User: A glutamate sits in a short loop between two strands of my target, an AlpA family phage regulatory protein from Pseudomonadota. How does this nanobody engage it?

Target: MQTAPQSSEQSNSPPIPIKALRIKDVLEKTGLSRTHTYRLIERGDHPKPIQLSERVFLWDEADIDEWLIAKFKEAR

Starting nanobody: EVQLVESGGGLVQAGGSLRLSCAASGSISRIEFMGWYRQAPGKQRVVVASIHILRDGYYSNSVKGRFTISRDNAKNTVYLQMNSLKPEDTAVYYCWLIDFDDSEYWGQGTQVTVSS

Structure prediction before any mutation:
Amino acid sequence: MQTAPQSSEQSNSPPIPIKALRIKDVLEKTGLSRTHTYRLIERGDHPKPIQLSERVFLWDEADIDEWLIAKFKEAR
Amino acid sequence: EVQLVESGGGLVQAGGSLRLSCAASGSISRIEFMGWYRQAPGKQRVVVASIHILRDGYYSNSVKGRFTISRDNAKNTVYLQMNSLKPEDTAVYYCWLIDFDDSEYWGQGTQVTVSS
Repeated sequence: MQTAPQSSEQSNSPPIPIKALRIKDVLEKTGLSRTHTYRLIERGDHPKPIQLSERVFLWDEADIDEWLIAKFKEAR
Repeated sequence: EVQLVESGGGLVQAGGSLRLSCAASGSISRIEFMGWYRQAPGKQRVVVASIHILRDGYYSNSVKGRFTISRDNAKNTVYLQMNSLKPEDTAVYYCWLIDFDDSEYWGQGTQVTVSS
């Protein structure tokens, strides 16, 4: 019988939750149209979603926020 | 006002191939997802495959490696190439789409029958 390695317990603070965004949430946050957003993704200039199901894309809010910050820094 | 026109169903021997097509027409906004569901007699309608406007395909586990979905965005048309067909693939296949306004549309269905 093999012994599994012992893992240390997490800190008392809960982990920072990942906030998943749907396309409407992404458009609201970025101010871009759906068409423009998909065009940027196609050419590699926007965070890519994961596909959760046959009809659902999800984005990590942190990726969108980092992308926006970078865009505003570039424009300055 | 939106019409989905399906074609390509029929009777085929096990191990054979069929190609389904579905064209969307009418007063339609841009199409985000298109795809196919199927319903065998006495069973619930289940997803077969879907494809996003960015052309990422999604497949149920039962058809991965045998079926290929593709779309022509200029023609608002989705295709399902079905290879290595099995009797358990026998079902009514429904074309389906969701547009940019989150409206959902369904075709009338086309029978696919795979004989052993």

Expert: That is target E54, numbering each chain sequentially rather than by an antibody scheme. Binder Y37 hydrogen-bonds to it, and binder S50 to its backbone. The site also includes target R55 and F57 nearby, and R34 and Y38 on a helix. All structures and outcomes here are computed, with no experiment behind them.

User: I'm worried that mutating the binder with S50G and I98P might wreck binding. Should I be?

Expert: Yes, binding is predicted to worsen sharply. Binder S50 in CDR2 holds target E54, and binder I98 in CDR3 rests against target R55. This candidate has no reliable docked structure. Glycine removes a hydroxyl and proline constrains the backbone, so either could be responsible.

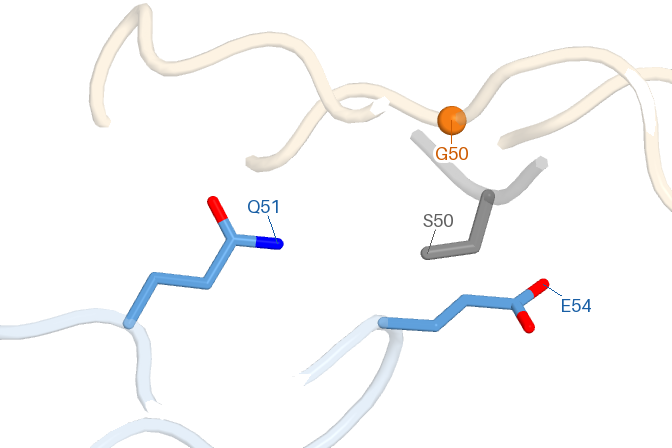
S50G near target Q51 and E54, with the old side chain gray, the new orange and the target's residues blue. These views use one predicted model apiece and draw its polar contacts as dashes; the description keeps to bonds found in a majority of the models.

User: Y58L with I98K: keep or toss?

Expert: Toss; predicted binding is far worse. Binder Y58 in CDR2 lies across target Q51, S53 and E54, and the candidate finds no convincing fit. Leucine lacks that flat ring, while lysine may be repelled by target R55.

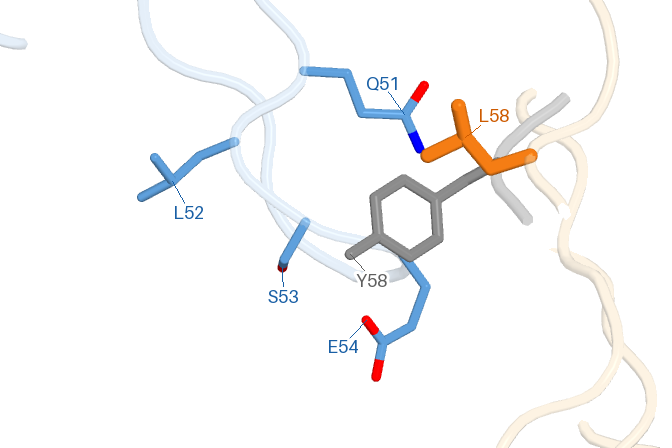
Y58L beside target Q51, L52, S53 and E54.

User: If we introduce S50L and I98K, should we expect improvement?

Expert: No, expect a steep decline. The contacts with target E54 and R55 give way to an uncertain placement. Leucine adds bulk and cannot replace serine's hydrogen bond, though the lysine is again a suspect.

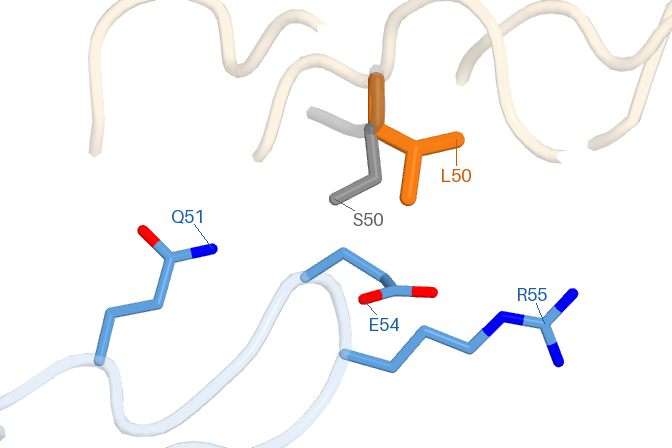
S50L beside target Q51, E54 and R55.

User: Does the F100Y, E104L candidate bind less or more avidly than the running best?

Expert: Much less avidly, by prediction. In CDR3, binder F100 leans on target R34 and Y38, and binder E104 forms a salt bridge with target R55. The candidate cannot be placed confidently. Losing that charge pair may matter, as may the hydroxyl added to the ring.

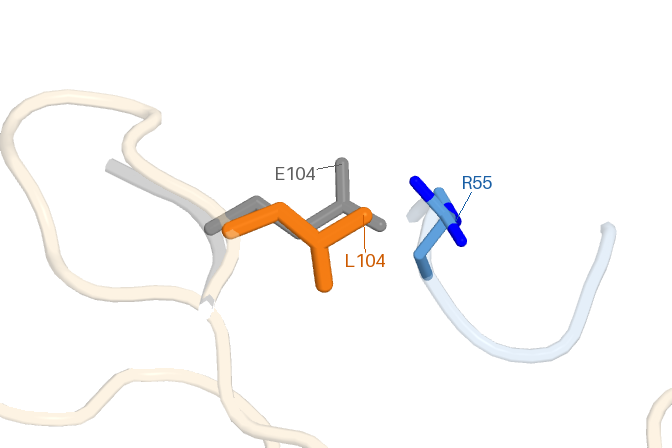
E104L near target R55, with the variant laid onto the earlier design's pose.

User: Do S50R and Y58K make a better or a worse binder?

Expert: A far worse one, as modelled. Both original residues touch target E54, but the new positive charges yield no dependable complex. Perhaps arginine is too long for serine's place, or lysine is a poor substitute for the ring.

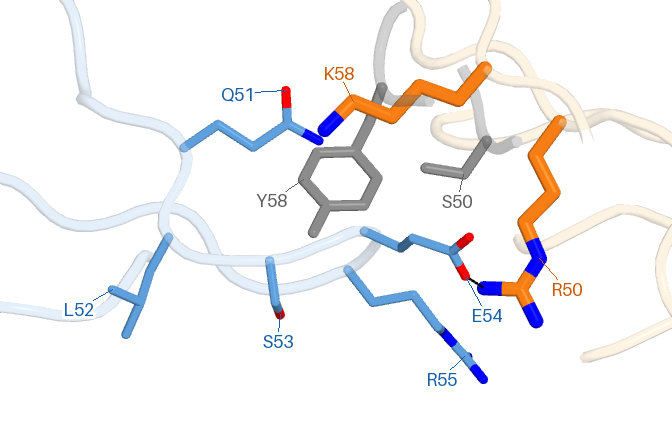
Y58K and S50R beside target Q51, S53, E54 and R55.

User: Should I worry about D56N with Y58W?

Expert: No, binding should improve, and this becomes the running best. Binder D56 only grazes target Q51 and F57, whereas neutral asparagine settles against F57. Tryptophan covers target Q51, S53 and E54 as tyrosine does, with a broader ring. Either mutation could supply the gain.

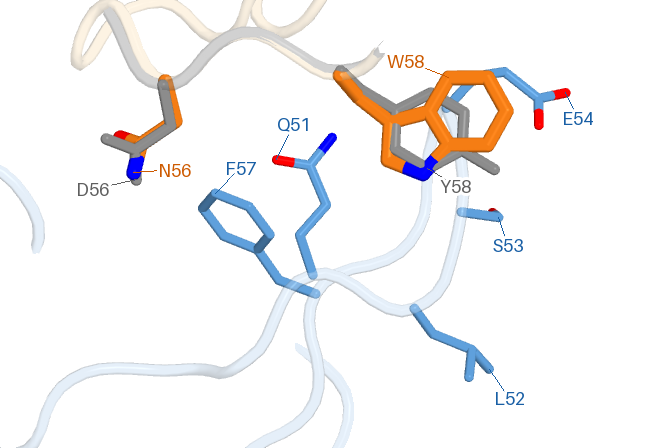
Y58W and D56N beside target Q51, S53, E54 and F57.

User: R30K with F33A, both in CDR1: keep or toss?

Expert: Toss; predicted binding worsens. Binder R30 hydrogen-bonds to target T35, which lysine hardly reaches. Binder F33 meets target E54, R55 and F57, while alanine makes no lasting contact. Binder I98 also loses its packing on target R55, and binder E32 on target R34, so the ring may support its neighbours.

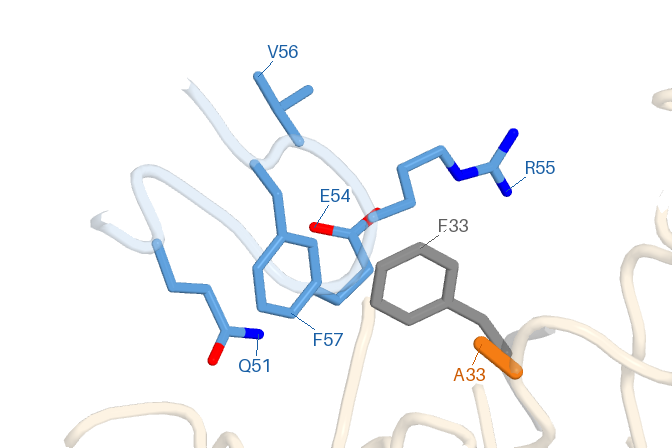
F33A near target Q51, E54, R55, V56 and F57.

User: Would L54F and D102E improve things?

Expert: No, expect a decline. Phenylalanine keeps leucine's contacts with target Y38 and I41 and adds F57. Binder D102 only brushes target R34 in the running best, whereas glutamate pairs with target K24. Binder S50 gains a hydrogen bond to target Q51, but binder E32 stops packing against target R34. These mostly added contacts don't explain the decline.

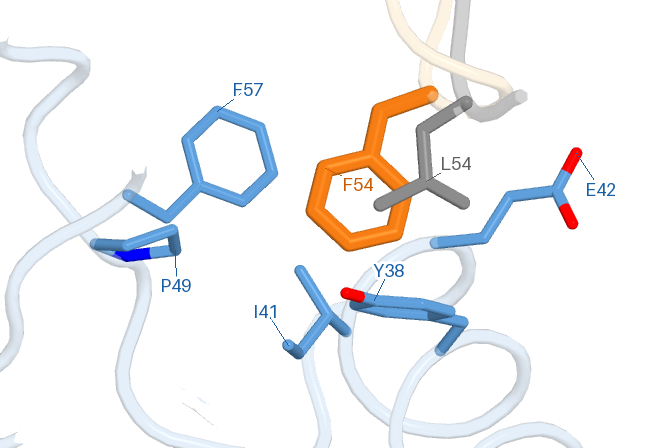
L54F among target Y38, I41, P49 and F57.

User: Does H52Y bind less or more avidly than the running best?

Expert: Far less avidly, the prediction says. Binder H52 in CDR2 touches target Y38 and F57, and tyrosine leaves no trustworthy binding arrangement. The larger ring probably doesn't fit beside those aromatics.

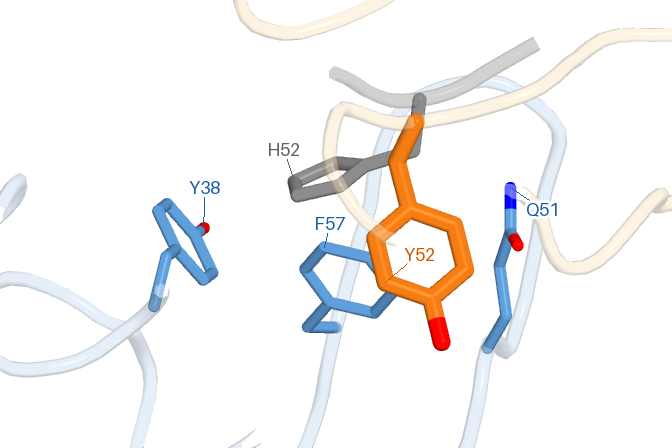
H52Y beside target Y38, Q51 and F57.

User: Is I53G with W58Y a better or a worse binder?

Expert: Much worse, as computed. Glycine gives up isoleucine's contact with target Y38. The restored tyrosine keeps tryptophan's partners and adds target L52, while binder F33 and S50 pick up target Q51. Since tyrosine serves in the starting design, I suspect the glycine, which may also loosen CDR2, but the two aren't separated.

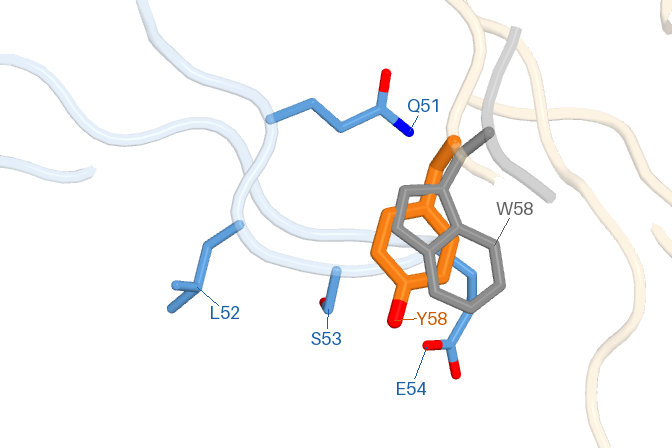
W58Y beside target Q51, L52, S53 and E54.

User: Might S50V and I53T wreck binding?

Expert: Yes, a large drop is predicted. Threonine still touches target Y38. Valine still touches target E54, but serine's hydrogen bond to its backbone disappears, as do binder Y37's hydrogen bond and binder F33's packing with that glutamate. This suggests the serine helps organize the contacts around it, though threonine's polarity may also cost something.

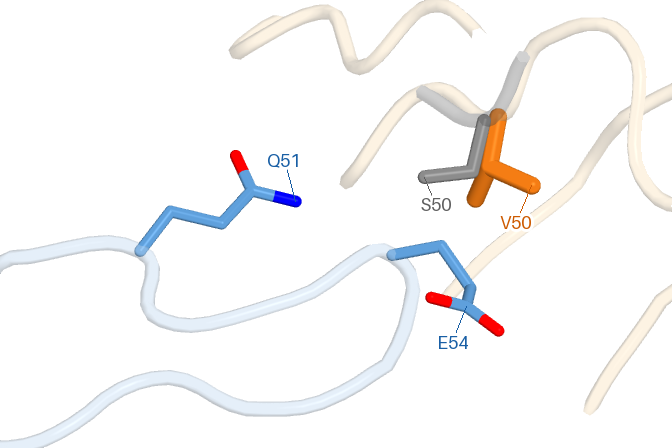
S50V beside target Q51 and E54.

User: I53V alone: keep or toss?

Expert: Either; predicted binding is about the same, and the running best keeps isoleucine. Valine also rests on target Y38, so a slightly shorter branched hydrophobe seems sufficient.

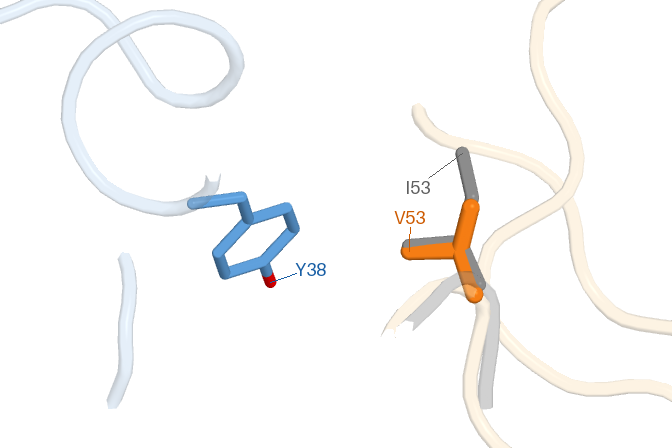
I53V beside target Y38.

User: If we introduce R30P, should the binder improve?

Expert: Yes, improvement is expected, and the mutation carries forward. Arginine packs against target T35 and hydrogen-bonds to it, while proline has no persistent target contact. The contacts don't explain the gain; proline may stiffen CDR1 in a useful shape.

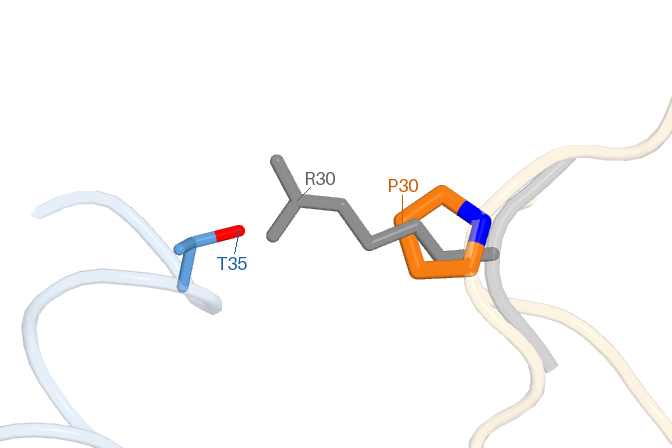
R30P near target T35.

User: Does H52M with F100V bind less or more avidly?

Expert: Far less avidly, as modelled. Binder H52 meets target Y38 and F57, and binder F100 now spans target R34, T35 and Y38. With both rings gone, the docking is unreliable. Methionine may crowd its spot, and valine may cover too little of the helix.

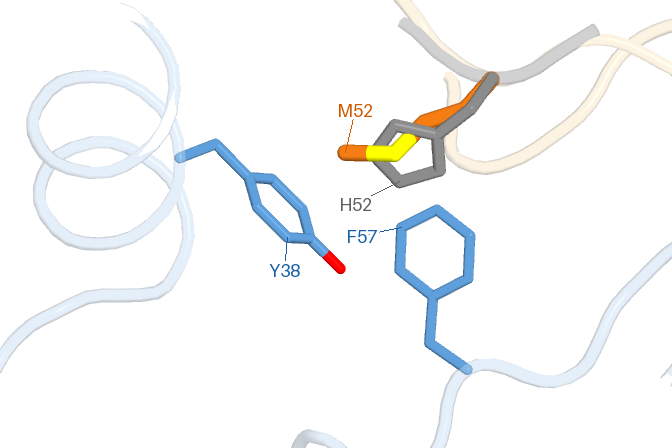
H52M near target Y38 and F57, with the variant laid onto the earlier design's pose.

User: Do E32Y and F33Q make it better or worse?

Expert: Far worse, by prediction. Binder E32 forms a salt bridge with target R34 and a hydrogen bond with target Y38, while binder F33 covers target E54, R55 and F57. No credible complex emerges. Tyrosine forfeits the charge and glutamine the aromatic surface, and either loss could matter.

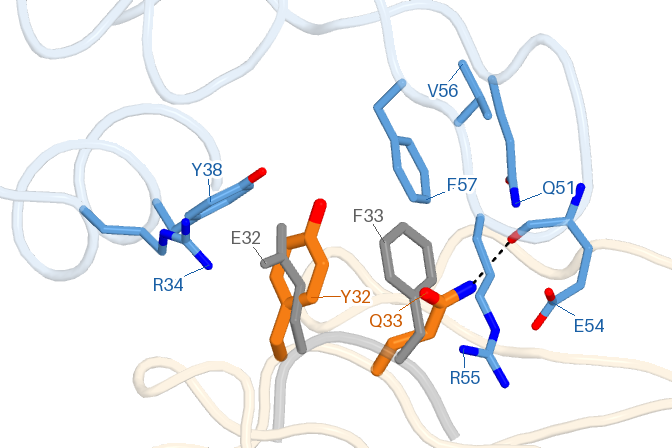
F33Q and E32Y near target R34, Y38, E54, R55 and F57.

User: Should I worry about H52I?

Expert: Yes, binding is predicted to fall steeply. Histidine's fit against target Y38 and F57 gives way to no well-defined complex. Hydrophobicity alone seems insufficient here, and a branched side chain may be too thick for space that admits a flat ring.

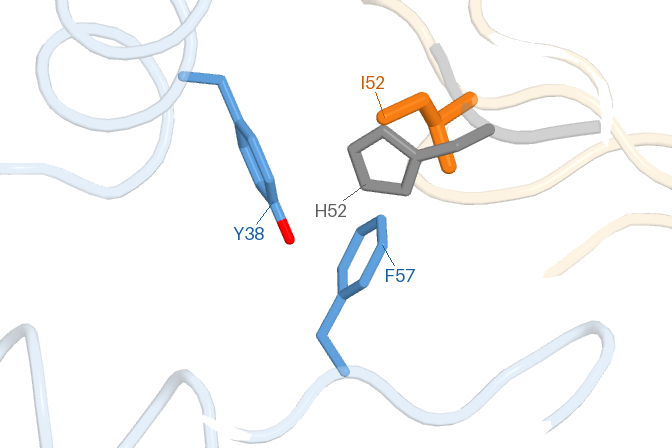
H52I beside target Y38 and F57.

User: S50N with F100P: keep or toss?

Expert: Toss; predicted binding is much worse. The originals hold target E54 and the helix face at target R34, T35 and Y38, and the candidate's position is uncertain. Asparagine can hydrogen-bond but is larger than serine, while proline removes the aromatic ring and may reshape CDR3.

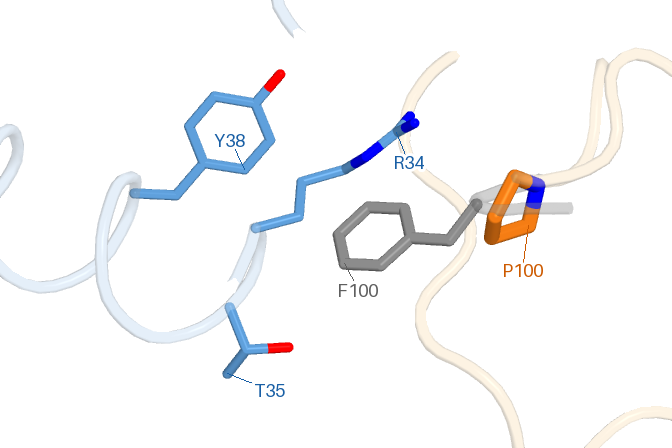
F100P near target R34, T35 and Y38, with the variant laid onto the earlier design's pose.

User: Would H52S with the binder's R55G bring an improvement?

Expert: Yes, one is expected, making this the running best. Serine keeps histidine's contact with target F57 but leaves target Y38. Binder position 55 has no stable target contact as arginine or glycine. Binder F33 trades target E54 for Q51 and V56, and binder S50 gains a hydrogen bond to target Q51. A smaller residue at 52 may let the surfaces settle together, or glycine may ease the CDR2 turn; neither is tested alone.

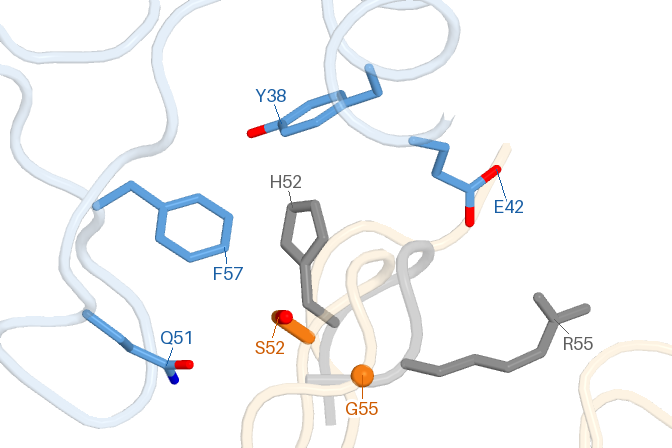
H52S and R55G near target Y38, E42, Q51 and F57.

User: Which design is best overall?

Expert: That candidate, carrying R30P, H52S, R55G, D56N and Y58W. Its modelled interface is confident, and it is predicted to bind far better than the start.

Final nanobody: EVQLVESGGGLVQAGGSLRLSCAASGSISPIEFMGWYRQAPGKQRVVVASISILGNGWYSNSVKGRFTISRDNAKNTVYLQMNSLKPEDTAVYYCWLIDFDDSEYWGQGTQVTVSS

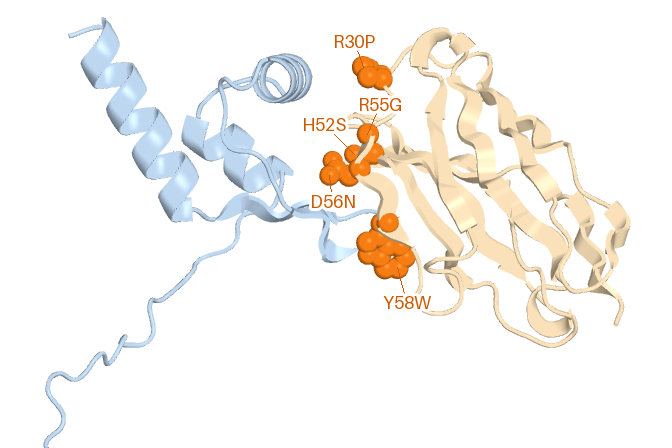
The final complex, with the target pale blue, the binder pale orange and side chains that differ from the start as orange spheres.

User: So what does this target want from a binder?

Expert: Around target E54 and R55, the predictions favor small polar S50 and hydrogen-bonding Y37 on the binder, with F33, W96 and I98 for packing and acidic E104 facing the arginine. Along target Q51 to E54, they favor an aromatic at binder 58, tryptophan in the best design.

On the helical side, they favor acidic binder E32 and D102 opposite target R34 and K24. Target Y38 is covered by binder F100, L54 and isoleucine or valine at 53. Binder 52, beside target F57, takes histidine, or serine when paired with G55. Proline is favored at binder 30 despite making no steady contact.

Avoid tyrosine or isoleucine at binder 52. The predictions also discourage replacing binder S50, stripping the rings from 33, 58 or 100, and putting lysine or proline at 98, though that evidence comes from paired mutations.